Biochemist: Which surface of the target does this minibinder cover? The target is small nuclear ribonucleoprotein Sm D2 from Protostomia.

Target sequence: MAAVANKPKSEMTPEELAKREEEEFNTGPLSVLTQSVKNNTQVLINCRNNKKLLGRVKAFDRHCNMVLENVKEMWTEVPRTGKGKKKSKPVNKDRFISKMFLRGDSVILVLRNPLAGTPGAK

Starting binder: SPELEKMLKEFGKEAEKIAKSKLSDKEKAEKAADALAKDSEGENIFGKMMKFQDVLMQVAGRKDLVLVFRVFKKKYPQFEILIIQ

Structural biologist: The binder's third helix lies across the target's sheet, over L44, N46, K52, L109 and L111, while its C-terminal segment pairs with the target backbone from I108 to R112. All structures and binding effects here are computed, and none has been checked by experiment.

Biochemist: What does E80→D do in the binder?

Structural biologist: E80 touches target P114 and holds target R112 through a salt bridge and a backbone hydrogen bond. Predicted binding is essentially unchanged. Aspartate keeps both links to R112, so the shorter acid apparently suffices. The starting design remains the current lead.

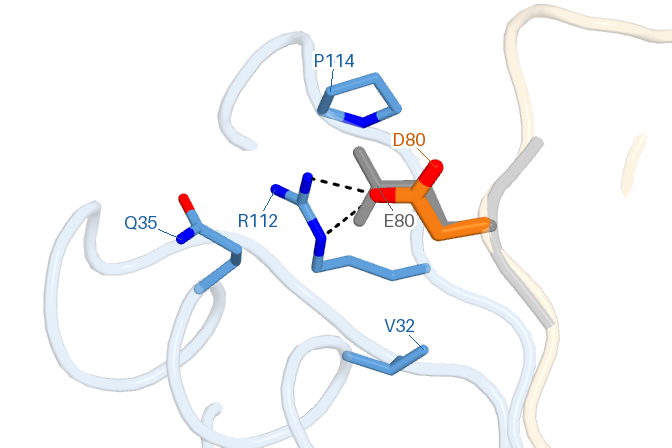
E80→D, with the old side chain gray, the new one orange, and target V32, Q35, R112 and P114 blue. Here and below, any dashes link polar atoms that lie close in one sampled model; a bond that most other predictions lack is treated as absent in the text.

Biochemist: And Q78→L with F79→R?

Structural biologist: In this loop, Q78 only grazes the target, while F79 rests on target L111 and N113. The design is predicted to bind worse. It has no reliable pose, so lost aromatic packing is only a possible cause.

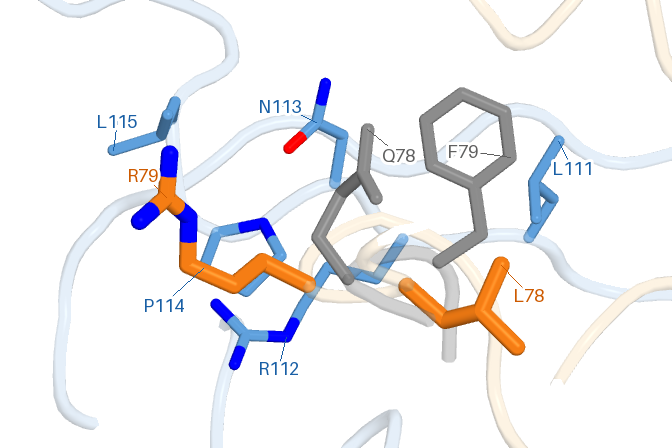
Q78→L and F79→R, overlaid on the earlier pose, near target L111, R112 and N113.

Biochemist: What about I84→L?

Structural biologist: I84, near the binder's end, touches target V107 and I108. The mutation is predicted to boost binding, and this becomes the current lead. Leucine keeps the backbone bond to I108 and meets target C64 and V107. Branching farther from the backbone may suit this nonpolar spot.

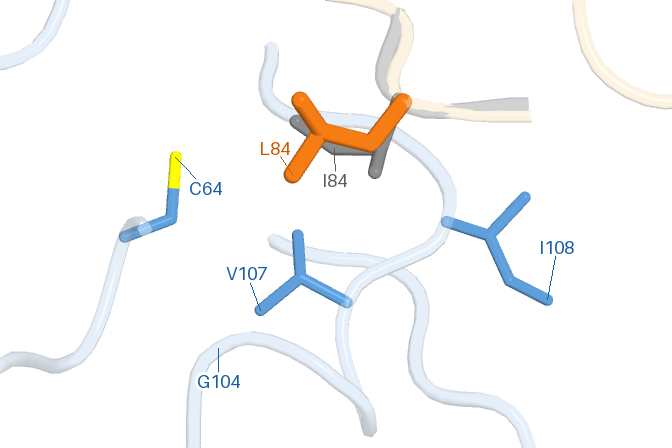
I84→L beside target C64, G104, V107 and I108.

Biochemist: How does L65→F fare?

Structural biologist: L65, in the fourth helix, has no lasting target contact. Predicted binding is reduced. Phenylalanine makes none either, and binder I81 gains contact with target L109 and L111, so the contacts don't explain the loss.

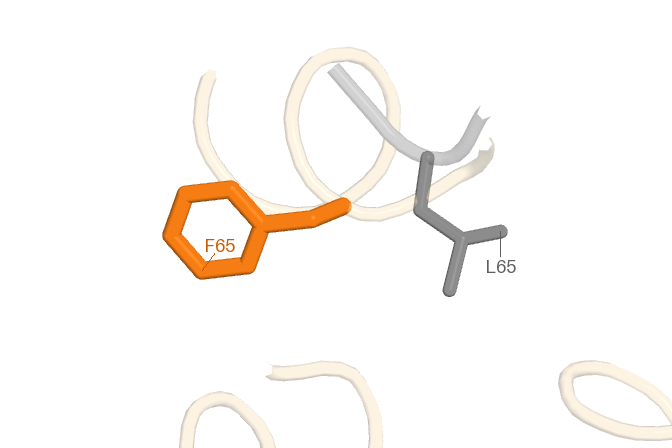
L65→F, with no target residue close enough to draw.

Biochemist: And D64→M together with L65→F?

Structural biologist: Neither original residue steadily touches the target. The modelled interaction gets much stronger, and both mutations join the current lead. F65 now lies against target I108 and L109, and binder F46 gains target V43, L44 and L111. Since F65 alone was unfavorable, M64 may help seat it despite making no steady contact itself.

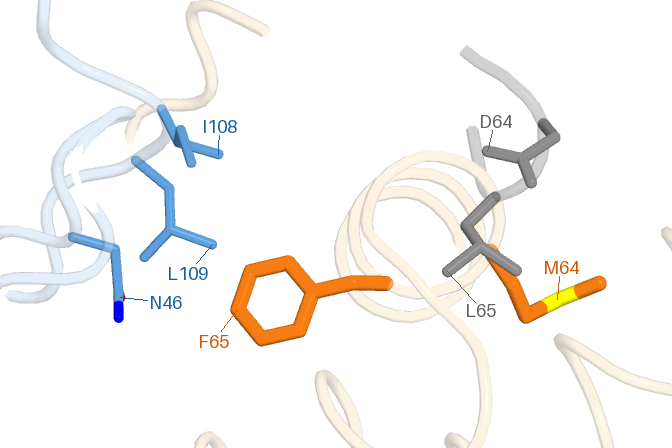
D64→M and L65→F near target N46, I108 and L109, with the old binder overlaid on the new pose.

Biochemist: What happens with L82→K?

Structural biologist: L82, on the binder's strand, nestles among target P29, L30, V32, L33 and V110. Lysine is predicted to weaken binding greatly. No dependable pose emerges, probably because burying a charge in that hydrophobic pocket is costly.

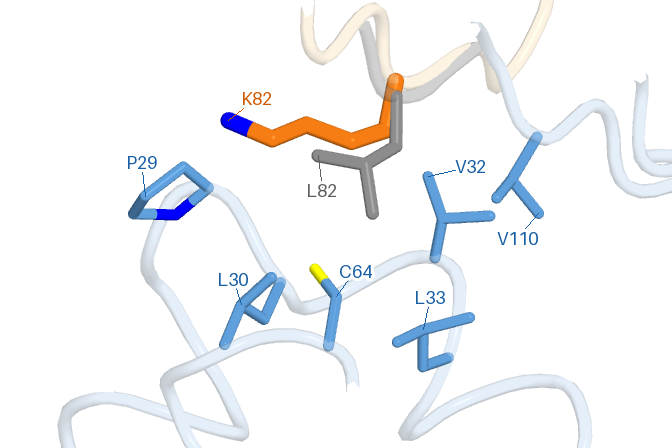
L82→K among target P29, L30, V32, L33 and V110.

Biochemist: And F46→A with M50→E?

Structural biologist: Both sit in the third helix. F46 spreads over a target patch including L44, L54 and L111, and M50 touches target L44, K52 and M74. The pair is predicted to diminish binding. Alanine hardly reaches its patch, while glutamate keeps methionine's neighbors and forms a salt bridge with K52. Either mutation could cost hydrophobic packing.

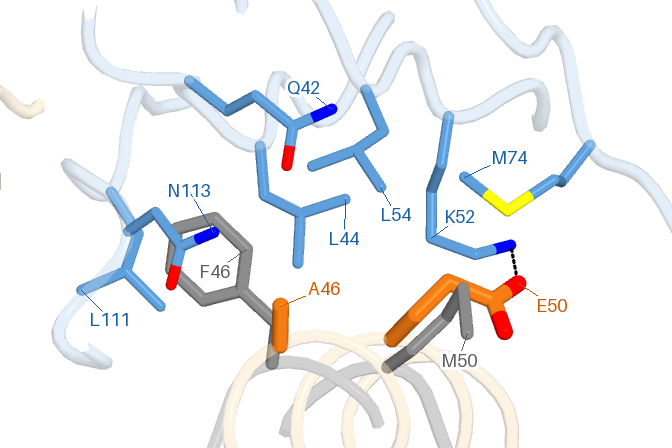
F46→A and M50→E near target L44, K52, L54, M74 and L111.

Biochemist: What about L82→F?

Structural biologist: Leucine occupies the pocket between the target's helix and V110. This design is predicted to bind far worse. The ring keeps most contacts but trades target L33 for C64, suggesting that the pocket selects for shape as well as hydrophobicity.

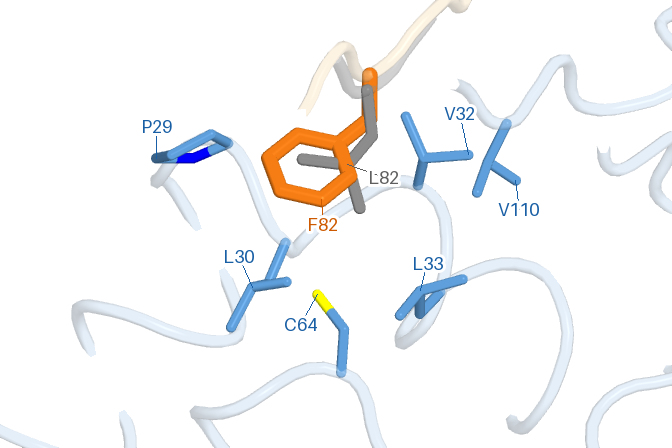
L82→F among target P29, L30, V32, L33, C64 and V110.

Biochemist: How about F46→Y with L84→M?

Structural biologist: F46 covers the patch around target L44, and L84 touches target C64 and V107. The modelled interaction gets weaker. Tyrosine hydrogen-bonds to the target backbone at Q42 and N113, and methionine adds packing against target I108, which binder F65 loses. The new bonds may not repay stripping water from the hydroxyl, but neither mutation is isolated.

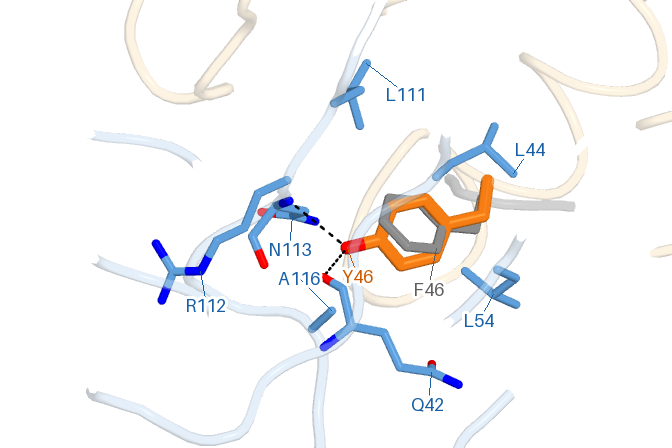
F46→Y near target Q42, L44, L54, L111 and N113.

Biochemist: And M50→E with I83→R?

Structural biologist: M50 lies against target L44, K52 and M74, while I83, on the strand, just brushes target I108 and L109. Predicted binding is sharply reduced. The pose is uncertain, though either new charge may be poorly tolerated beside nonpolar groups.

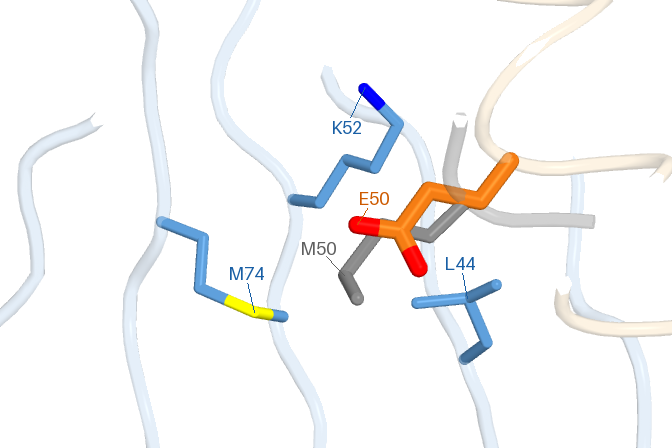
M50→E, overlaid on the earlier pose, near target L44, K52 and M74.

Biochemist: What does R62→N do?

Structural biologist: R62, in the fourth helix, leans on target I108 and R48, bonding to the latter's backbone despite their like charges. The mutation is predicted to diminish binding greatly. Asparagine has no steady target contact, probably because it is too short, and binder F46 loses part of its patch.

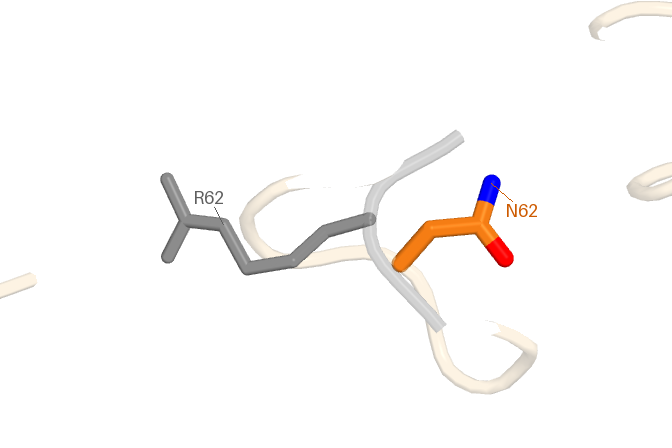
R62→N, with the old binder overlaid on the new pose and no target residue close enough to draw.

Biochemist: And L84→I?

Structural biologist: Leucine contacts target C64 and V107. Restoring isoleucine is predicted to weaken binding substantially. It touches both, plus target I108, and keeps the backbone bond, so leucine's advantage presumably lies in finer details of fit.

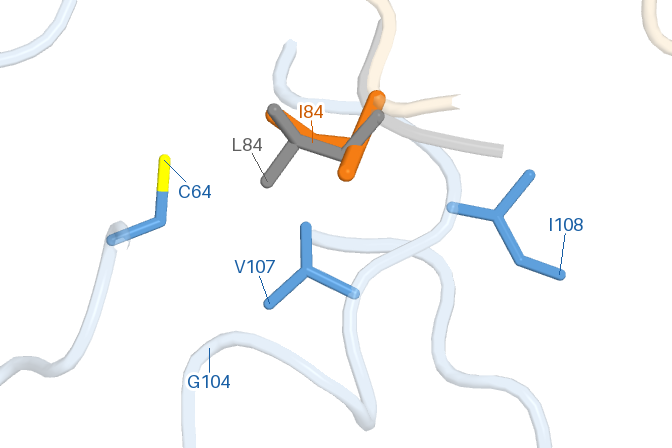
L84→I beside target C64, G104, V107 and I108.

Biochemist: What about M50→Q?

Structural biologist: Methionine sits against target L44, K52 and M74. The design is predicted to bind much worse, and it cannot be placed reliably. Glutamine is similar in length but polar, so the site likely prefers a nonpolar chain. Why the earlier F46→A and M50→E pair suffers less is unclear.

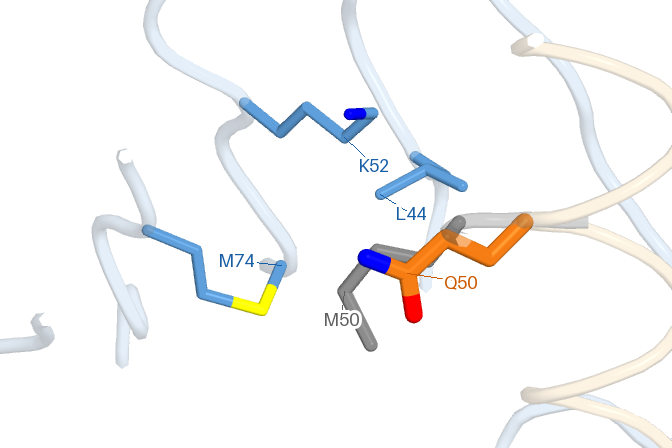
M50→Q near target L44, K52 and M74.

Biochemist: How does A32→I with F69→A fare?

Structural biologist: A32, in the second helix, has no steady target contact, and F69, in the fourth, touches target L109. Predicted binding is improved, making this the current lead. I32 stays off the interface and A69 only skims L109, but binder E43, I45 and Q53 gain packing against target L115, L111 and N46, respectively. The helices may settle better, through either mutation or both.

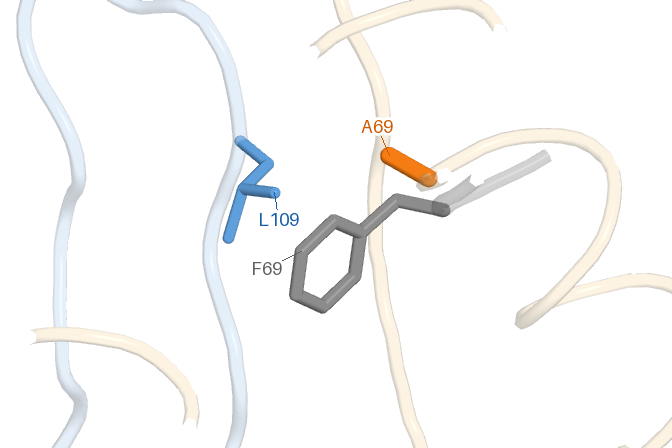
F69→A beside target L109.

Biochemist: And I81→L?

Structural biologist: I81, on the strand, touches target L111. Predicted binding stays about the same, so the current lead keeps isoleucine. Leucine also reaches target L109, but the two seem to serve equally well.

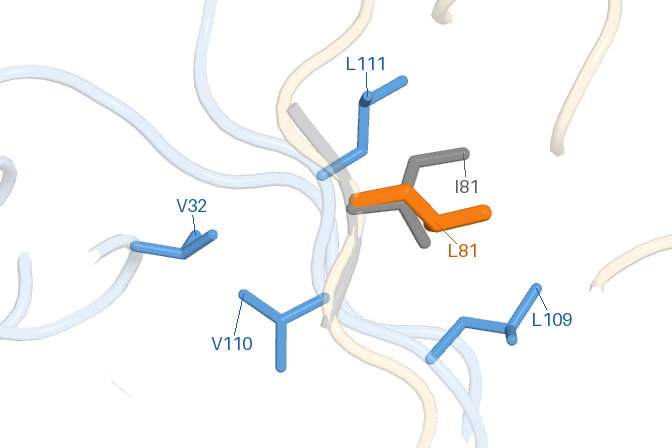
I81→L near target V32, L109, V110 and L111.

Biochemist: What about E43→S with F65→Y?

Structural biologist: E43, in the third helix, hydrogen-bonds to target N113 and touches L115. F65 covers target N46, I108 and L109. The modelled interaction gets much weaker. Serine loses glutamate's contacts, while tyrosine bonds to N46 but leaves I108. Either loss could matter.

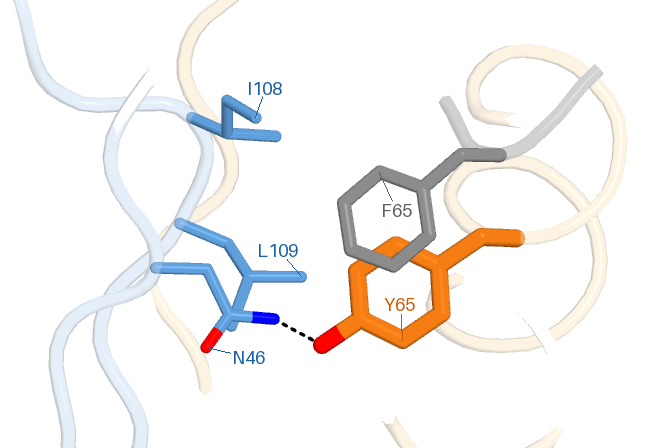
F65→Y near target N46, I108 and L109.

Biochemist: And F65→Y with Q85→Y?

Structural biologist: F65 has those same partners, and the terminal Q85 hydrogen-bonds to target R48 and the V107 backbone. This pair is predicted to bind far worse. Y65 retains only target L109, and Y85 loses both bonds. The hydroxyl at 65 may be unwelcome, though it never appears as a lone mutation.

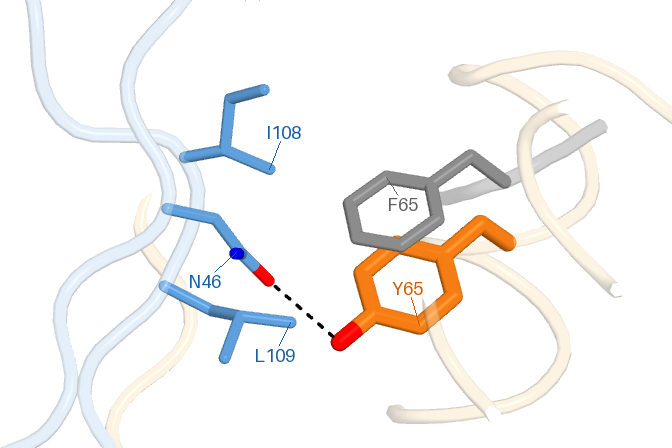
F65→Y beside target N46, I108 and L109.

Biochemist: What does I83→M do?

Structural biologist: I83 makes only glancing contact with target I108 and L109. Predicted binding is effectively unchanged, and the current lead stands. Methionine settles against L109, but this position seems peripheral.

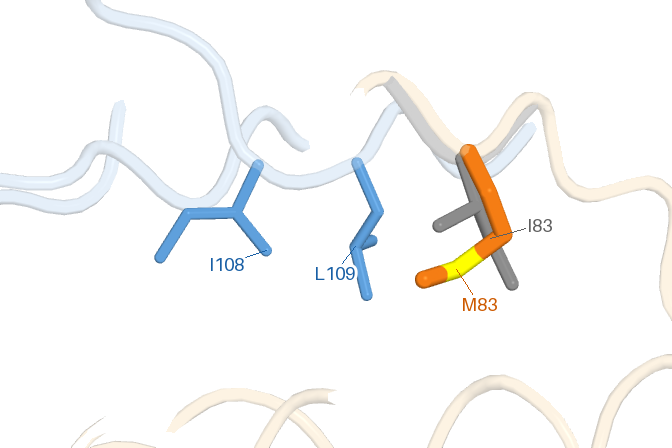
I83→M near target I108 and L109.

Biochemist: And M50→L with R62→D?

Structural biologist: M50 touches target L44, K52 and M74, and R62 touches target R48 and I108. Predicted binding is greatly reduced. Leucine loses K52, and aspartate makes no steady contact despite a charge opposite to R48. As with asparagine, lost reach is plausible, although leucine may contribute.

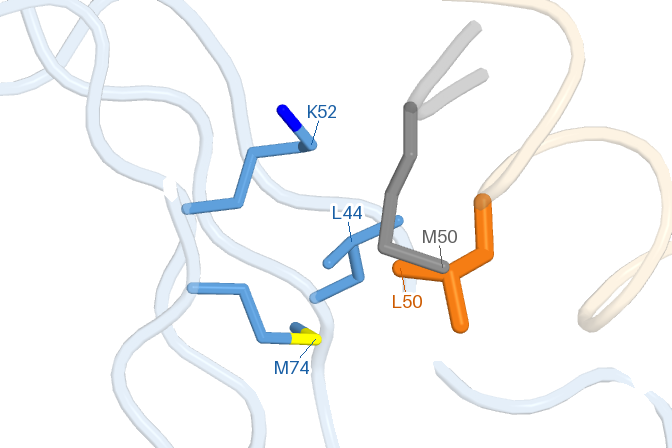
M50→L near target L44, K52 and M74.

Biochemist: Which design comes out best overall?

Structural biologist: The one carrying A32→I, D64→M, L65→F, F69→A and I84→L, which is predicted to bind far better than the start.

Its sequence: SPELEKMLKEFGKEAEKIAKSKLSDKEKAEKIADALAKDSEGENIFGKMMKFQDVLMQVAGRKMFVLVARVFKKKYPQFEILILQ

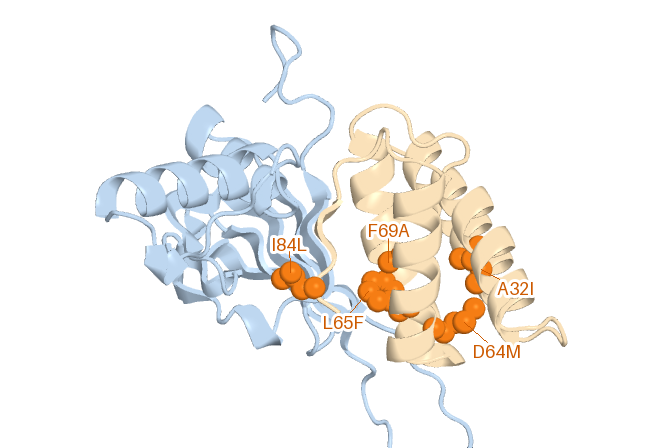
The final complex, with the target pale blue, the binder pale orange, and side chains that differ from the start as orange spheres.

Biochemist: So what does this target want from a binder?

Structural biologist: The predictions favor backbone pairing with target I108, V110 and R112, anchored by leucines at binder positions 82 and 84. Across the sheet they favor nonpolar packing from binder F46, M50 and F65, the last accompanied by M64, along with the long arginine at 62 reaching target R48. Binder I32 and A69 are favored as a pair. Polar links from binder E43, Q53, D54 and Q85 complete the modelled interface, though their separate worth is untested.

Binder position 80 accepts either acid, and 81 and 83 tolerate similar nonpolar residues. The predictions argue against lysine or phenylalanine at 82, isoleucine at 84, polar residues at 50 and short ones at 62. Less certainly, they discourage replacing the phenylalanines at 46, 65 and 79.